# Tuning a helical minibinder against an Arm DNA-binding domain

A phenylalanine juts from a helix of this target, with leucines beside it and charged side chains around them. The target is an Arm DNA-binding domain-containing protein from Flavobacteriaceae, and the binder is an 85-residue minibinder. All structures and changes in binding here are computed, and none has been checked by experiment.

Target sequence: MKTTQTFSVLFWLKQSSIKNGKAPLYARITVNGKRAELSLKRKVLVSEWDSNKSRLKGLGDEAKLLNEFLKQISADLFGVYQNLKRDGKLITSSIIKSRYLGEDDSRHALTDIIDYHNIHMKSR

Starting binder: EDILDILFDDFYEALRQFRRDLRRGRSRRSAERRFRRRLRRVRRRFERRLAADGDLSRSERRFYRRNFRTLRRFAIRRMKELAAQ

Structure prediction before any mutation:
Amino acid sequence: MKTTQTFSVLFWLKQSSIKNGKAPLYARITVNGKRAELSLKRKVLVSEWDSNKSRLKGLGDEAKLLNEFLKQISADLFGVYQNLKRDGKLITSSIIKSRYLGEDDSRHALTDIIDYHNIHMKSR
Amino acid sequence: EDILDILFDDFYEALRQFRRDLRRGRSRRSAERRFRRRLRRVRRRFERRLAADGDLSRSERRFYRRNFRTLRRFAIRRMKELAAQ
Repeated sequence: MKTTQTFSVLFWLKQSSIKNGKAPLYARITVNGKRAELSLKRKVLVSEWDSNKSRLKGLGDEAKLLNEFLKQISADLFGVYQNLKRDGKLITSSIIKSRYLGEDDSRHALTDIIDYHNIHMKSR
Repeated sequence: EDILDILFDDFYEALRQFRRDLRRGRSRRSAERRFRRRLRRVRRRFERRLAADGDLSRSERRFYRRNFRTLRRFAIRRMKELAAQ
């Protein structure tokens, strides 16, 4: 059954871990209300971060490099989502994260196939 | 560890030095050759940092290397934009 699915990516700073004005940067992948989070392994000055736009403020090379990098991550995650949707495969935020990272999917793929089957059989 | 933070700083510094080369009157071709040489040094330092961190998983190493390729592409694009000004 074709249903409306929601997909979004939000970049955010974990301010509970702030040190010297910098906080770790994360991507949050949300599919149908369920979240998976991915550390981007980067710390960002909170004062330079625009939380409403999920990007660094300013027009300097540093902001341009990070903001372009974030746009690319969002595009790559959306590409994984689109490929799964086109192929009629199970879509979860966890599966999108795993595929984006290029993790070995043999064990995860079996679990995901079982979950996908259960969801489709129950919803029909 | 701050592998990605250092990587961003290294690319940013390479762009700063490219701007300086142009301000000091180097030809665009000469400044670009120096920029690309700096990027090779950035890659060597990056790979050494990956190798030195024994706790990185295979997926984490792939993530860092993808980040390197992406940032290199953007840094080169930015260099070309600066050269066209």

The binder's first and third helices meet the target around that phenylalanine, Phe69. Every substitution is on the binder, and each design is compared with the reference, meaning the best design so far.

## Design 1: E60D

Binder Glu60, in helix 3, forms a salt bridge with target Lys41. The model suggests that E60D leaves affinity about where it was. Aspartate makes the same bridge, so the shorter reach apparently costs little. The starting binder remains the reference.

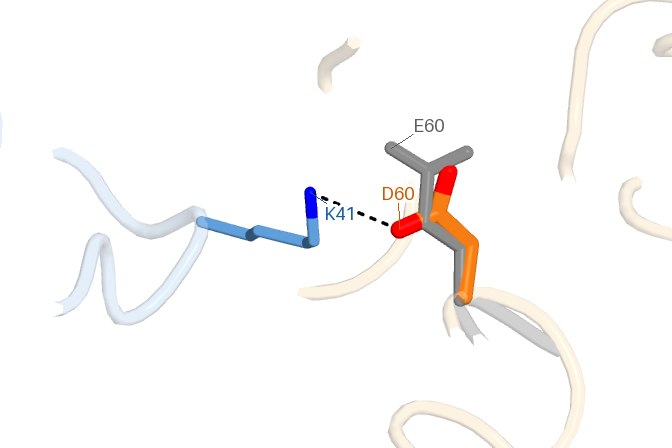
E60D beside target Lys41, with the old side chain gray, the new one orange and target residues blue. Only one of the repeated predictions is pictured each time, with dashes for its possible hydrogen bonds; a bond that most other predictions lack is treated as absent in the text.

## Design 2: F74L

Binder Phe74, in helix 3, rests against target Glu68, Phe69 and Gln72. With F74L, predicted affinity increases, and this becomes the reference.

Leucine keeps Glu68 and Phe69 but lets go of Gln72. Binder Thr70 now reaches target Phe69, and binder Leu71 reaches target Leu65, while binder Leu15 loses it. The smaller side chain probably lets helix 3 settle more snugly over the hydrophobic patch.

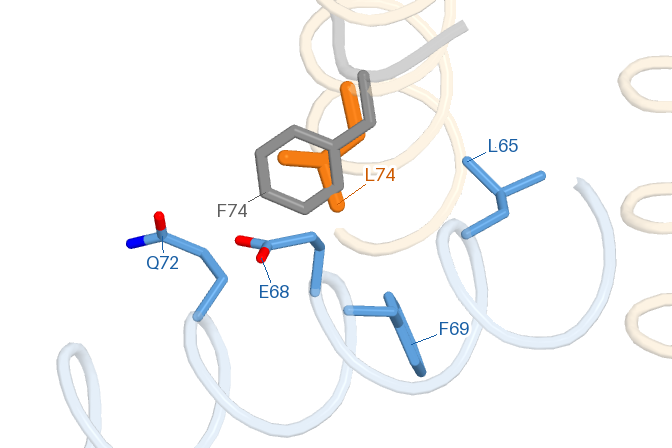
F74L with target Leu65, Glu68, Phe69 and Gln72.

## Design 3: D5P

Binder Asp5, in helix 1, pairs with target Arg42 and Lys43 and hydrogen-bonds to the Lys43 backbone. Under D5P, the interaction is predicted to be disfavored, so Asp5 stays.

Proline only grazes target Lys41 and Arg42, and binder Asp9 ends up near the like-charged target Glu62. Losing the carboxylate likely explains much of this, though proline may also distort the helix.

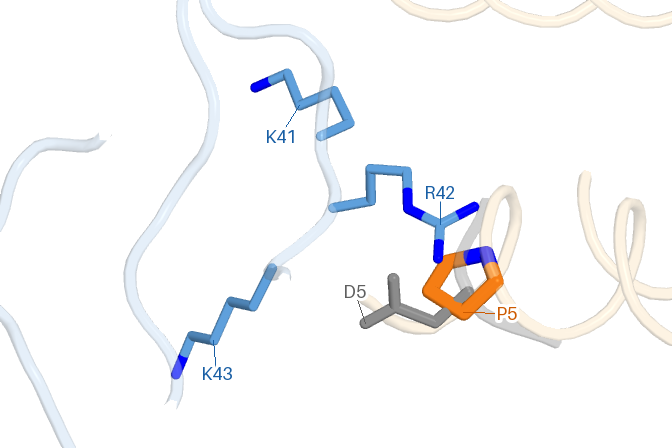
D5P with target Lys41, Arg42 and Lys43.

## Design 4: D2N, F8Y and R62E

Binder Asp2 pairs with target Lys43, Phe8 nestles among target Arg42, Leu65, Leu66 and Phe69, and Arg62 hydrogen-bonds to the target's Gly102 backbone. Honestly, this mutant looks like a big step backward in the model, and it is dropped.

Asn2 has no lasting contact, and Glu62 merely brushes target Leu101 and Gly102. Tyr8 hydrogen-bonds to the target's Glu62 backbone but loses Phe69. Salt bridges from binder Asp5 to Lys43 and binder Arg77 to Glu68 also go. The added hydroxyl may pull the ring out of its hydrophobic seat, but no single substitution can be blamed.

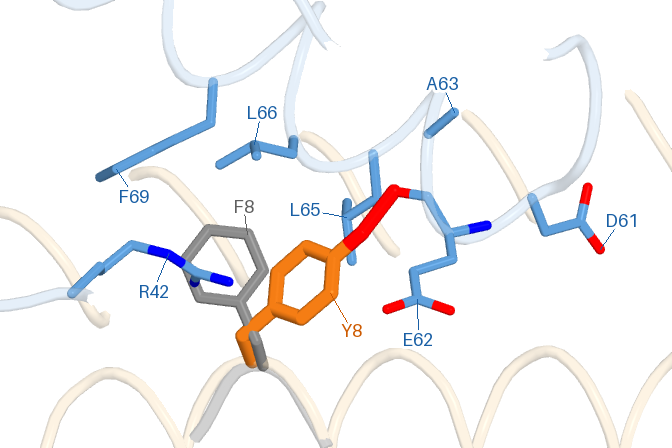
F8Y with target Arg42, Asp61, Glu62, Ala63, Leu65, Leu66 and Phe69.

## Design 5: Y12L

Binder Tyr12, in helix 1, lies against target Asp61 and Glu62. The computed verdict on Y12L is a gain, making it the new reference.

Leucine keeps those neighbors and adds target Leu65, so a compact aliphatic group plausibly fits the patch's edge better. Binder Asp5 and Asp9 make new polar contacts with target Arg42. In exchange, Asp5 loses its bridge to Lys43, Glu60 its bridge to Lys41, and Phe63 its contact with Leu40.

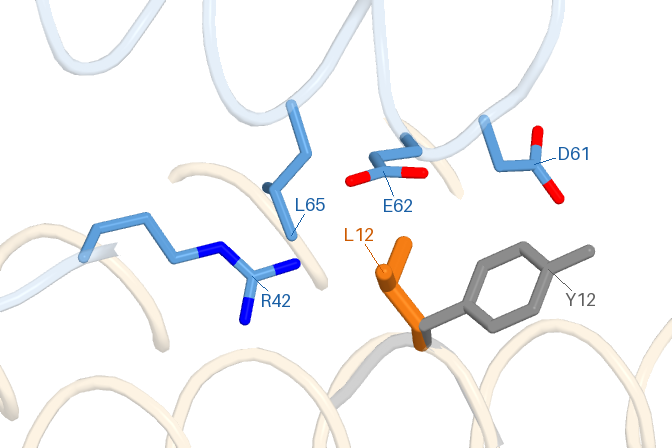
Y12L with target Arg42, Asp61, Glu62 and Leu65, the old binder overlaid on the new pose.

## Design 6: E60D

In this reference, binder Glu60 has no consistent partner on the target. On a quick pass, E60D seems binding-neutral in the prediction. Aspartate finds no partner either, which would explain the indifference. Glu60 stays.

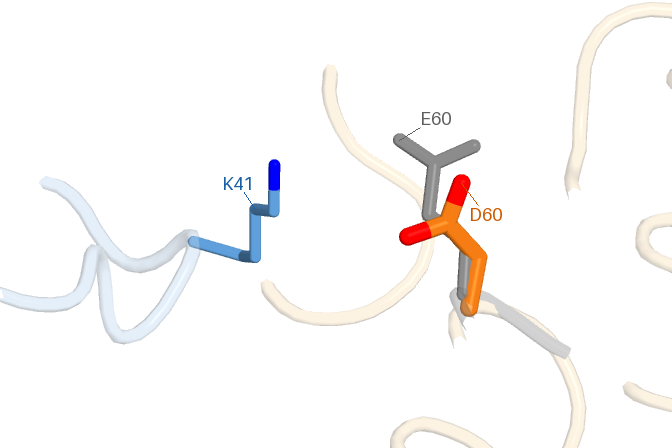
E60D with target Lys41.

## Design 7: L12K, R58V and R65Y

Binder Leu12 touches target Asp61, Glu62 and Leu65, while Arg58 and Arg65 in helix 3 make no stable contact. The model suggests that these substitutions lower affinity, so the reference stands.

The binder shifts on the target. Lys12 pairs with target Glu62 but gives up Asp61 and Leu65, Tyr65 meets target His120, and Val58 stays unengaged. The polar contacts with target Arg42 gained in design 5 disappear. Trading hydrophobic contact for an exposed salt bridge may be a poor deal, although the other substitutions could contribute.

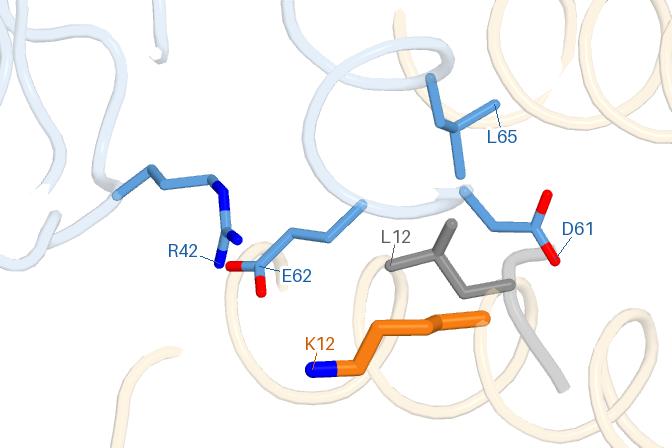
L12K with target Arg42, Asp61, Glu62 and Leu65.

## Design 8: E1S, L15F and N67S

Binder Glu1 is free of the target, Leu15 touches target Asp61, and Asn67 touches target Phe69. Predicted affinity increases for this variant, and all three substitutions are carried forward.

Ser1 remains free, while Phe15 and Ser67 keep their predecessors' partners. The differences lie elsewhere: binder Phe11 reaches target Leu65, Glu60 leans on Lys41, and Asp5 regains its bridge to Lys43, while Asp9 loses its bridge to Arg42. A subtle reseating seems likely, but the credit cannot be divided.

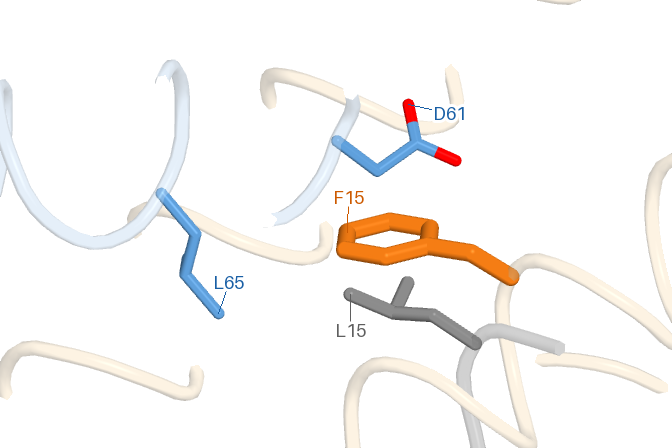
L15F with target Asp61 and Leu65.

## Design 9: L7A, Y64L and L82I

Binder Leu7 has no regular target contact, Tyr64 lies along target Lys41, and Leu82 skims target Asp61. Binding is expected to be essentially unaffected, and the reference is kept.

Each replacement behaves like the original. Leu64 still meets Lys41, suggesting that the lysine's hydrocarbon stem does not need an aromatic partner.

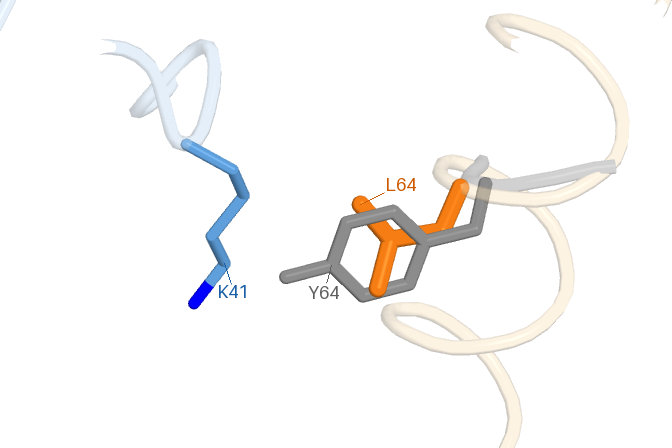
Y64L with target Lys41.

## Design 10: E60Y

Binder Glu60 now both leans on target Lys41 and forms a salt bridge with it. Honestly, E60Y looks like a wash in the model, and it is not adopted.

Tyrosine keeps the Lys41 contact and hydrogen-bonds to the target's Ser39 backbone, while binder Phe63 loses Lys41. Gains and losses may cancel, or this position may simply matter little.

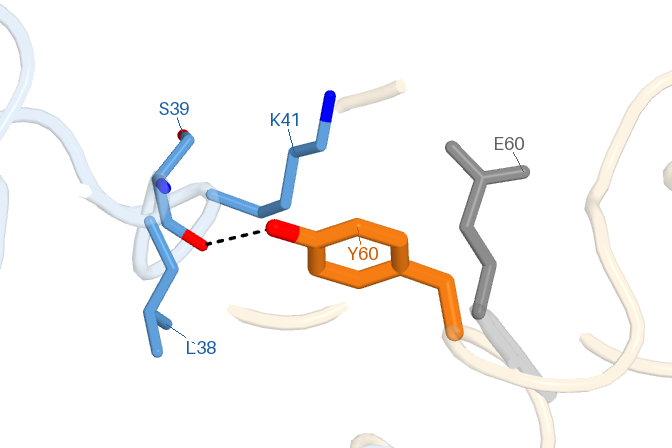
E60Y with target Leu38, Ser39 and Lys41.

## Design 11: R41G

Binder Arg41 sits in helix 2, away from the target. The computed verdict on R41G is neutral, so the reference is unchanged. Glycine makes no contact either. It usually destabilizes helices, though, so this result is no assurance about folding.

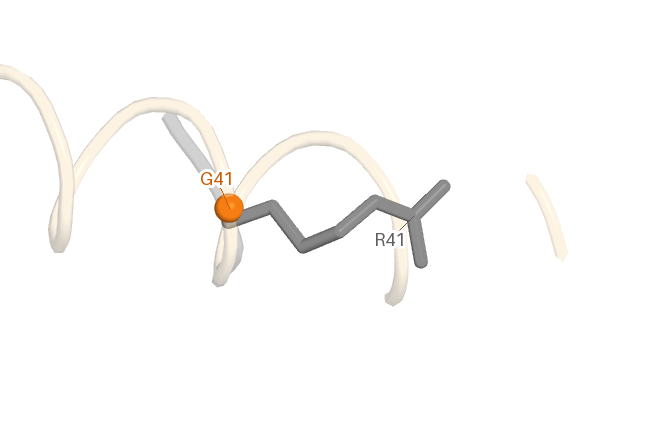
R41G, with no target residue close enough to draw.

## Design 12: A75K

Binder Ala75, in helix 3, only just reaches target Leu65. At a glance, A75K seems to hurt predicted binding, and alanine stays.

Lysine presses against Leu65, which gains binder Leu12 but loses binder Phe11. Binder Asp5 loses its hydrogen bond and salt bridge to target Lys43, and a new bridge from binder Arg66 to target Asp76 evidently does not compensate. A long, charged side chain probably crowds this hydrophobic spot and nudges helix 1.

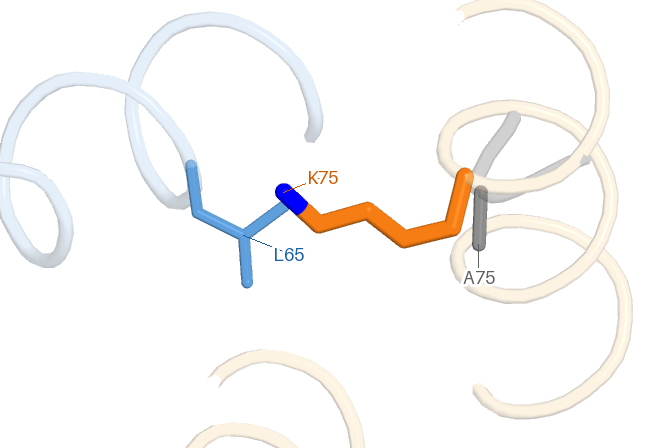
A75K with target Leu65, the old binder overlaid on the new pose.

## Design 13: F15M

Binder Phe15, in helix 1, rests on target Asp61. The model suggests that F15M leaves affinity much as before, so Phe15 is retained.

Methionine keeps Asp61 and, along with binder Leu12, picks up target Leu65, while binder Phe11 loses it. Coverage of Leu65 seems merely to change hands.

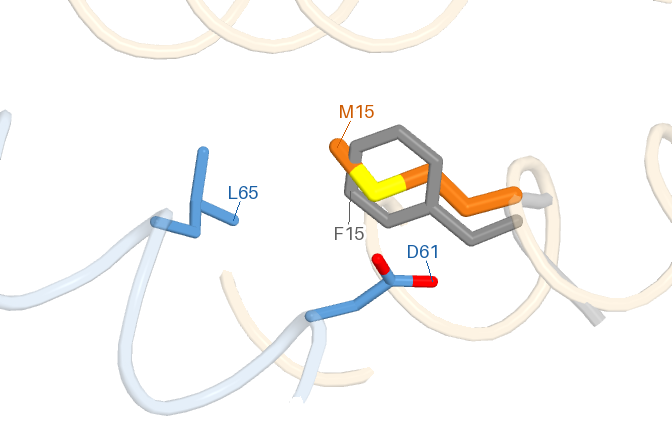
F15M with target Asp61 and Leu65.

## Design 14: R73K

Binder Arg73, in helix 3, makes only glancing contact with target Gln72. With R73K, predicted affinity roughly matches the reference, which stays in place. Lysine preserves the charge and has no settled partner, so the lost contact was presumably worth little.

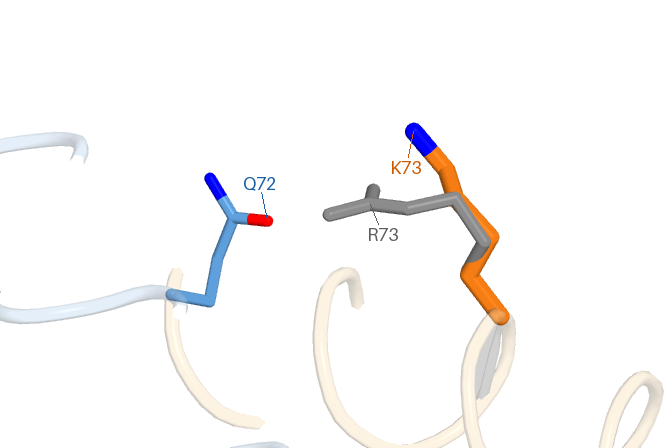
R73K with target Gln72.

## Design 15: F63W

Binder Phe63, in helix 3, sits among target Leu40, Lys41, Tyr100 and Leu101. Under F63W, the interaction is predicted to be about the same, and phenylalanine is kept.

Tryptophan holds those contacts, reaches target Phe69 and hydrogen-bonds to Tyr100. However, binder Leu4 loses Phe69, and binder Glu60 no longer leans on Lys41. The larger ring apparently fits at its neighbors' expense.

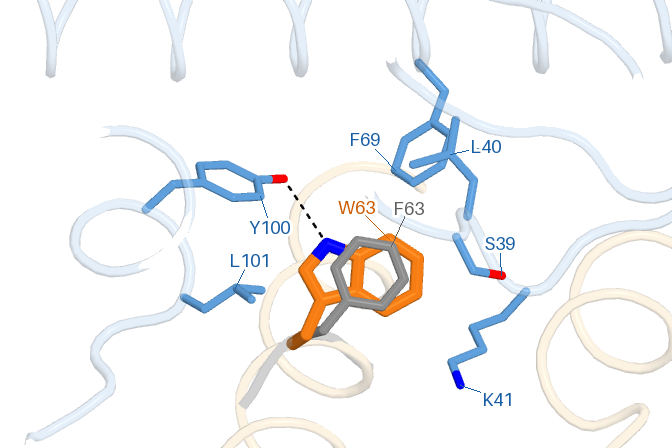
F63W with target Ser39, Leu40, Lys41, Phe69, Tyr100 and Leu101.

## Design 16: R66K, S67D and R73E

Binder Arg66 lies against target Tyr100 and hydrogen-bonds to its backbone, Ser67 touches target Phe69, and Arg73 grazes target Gln72. Honestly, this mutant looks like a major step backward in the prediction, and it is discarded.

The binder changes position, and none of the new residues holds a target contact. Binder Asp5 loses its bridge to target Lys43, and Phe11 loses Leu65. A carboxylate against Phe69 and the lost Tyr100 hydrogen bond are both plausible causes, but this design cannot separate them.

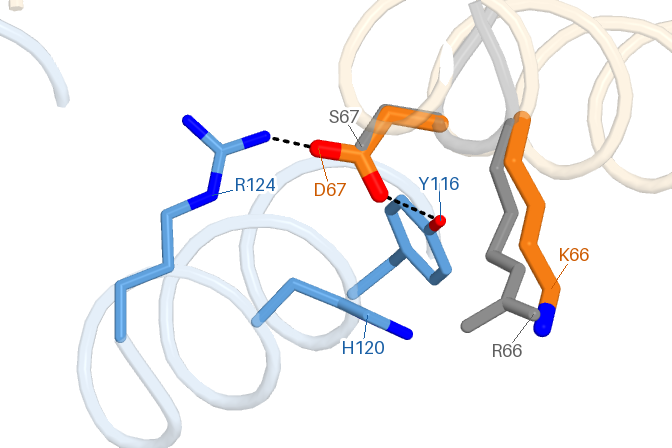
S67D and R66K with target Tyr116, His120 and Arg124, the old binder overlaid on the new pose.

## What the target wants

The best design overall is design 8, carrying E1S, Y12L, L15F, N67S and F74L. It is predicted to bind far better than the starting binder, with a confidently modelled interface.

Final binder: SDILDILFDDFLEAFRQFRRDLRRGRSRRSAERRFRRRLRRVRRRFERRLAADGDLSRSERRFYRRSFRTLRRLAIRRMKELAAQ

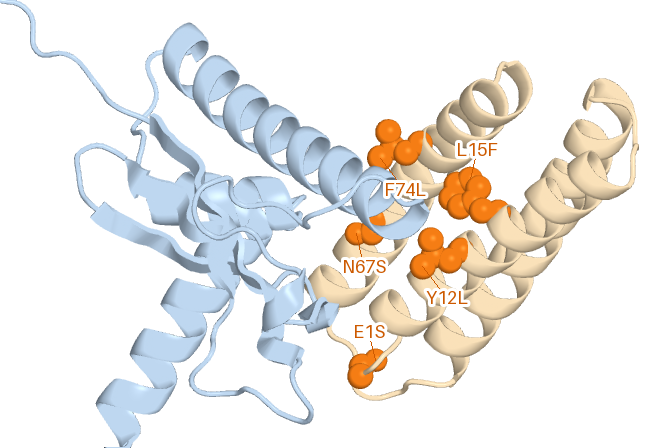
The final complex, with the target pale blue, the binder pale orange and side chains that differ from the start as orange spheres.

The predictions favor close hydrophobic coverage of target Leu65, Leu66 and Phe69, supplied by binder Leu4, Phe8, Phe11, Leu71 and Leu74, with small Ser67 and Thr70 alongside. Leucine does better than the original aromatics at binder positions 12 and 74. At position 63, either phenylalanine or tryptophan suits the pocket by target Leu40, Tyr100 and Leu101.

Around that core, the models favor an acid at binder position 5, facing target Arg42 and Lys43. The final design also uses Arg66 against the target's Tyr100 backbone, Arg19 and Arg78 against Asp61, and Arg77 against Glu68, though none of these arginines is tested alone. Binder positions 15, 60 and 73 tolerate their single substitutions.

The predictions argue against proline at binder position 5 and lysine at 75. Less certainly, because they come with other substitutions, they warn against a hydroxyl on Phe8 and charges at positions 12 and 67, close to the target's hydrophobic patch.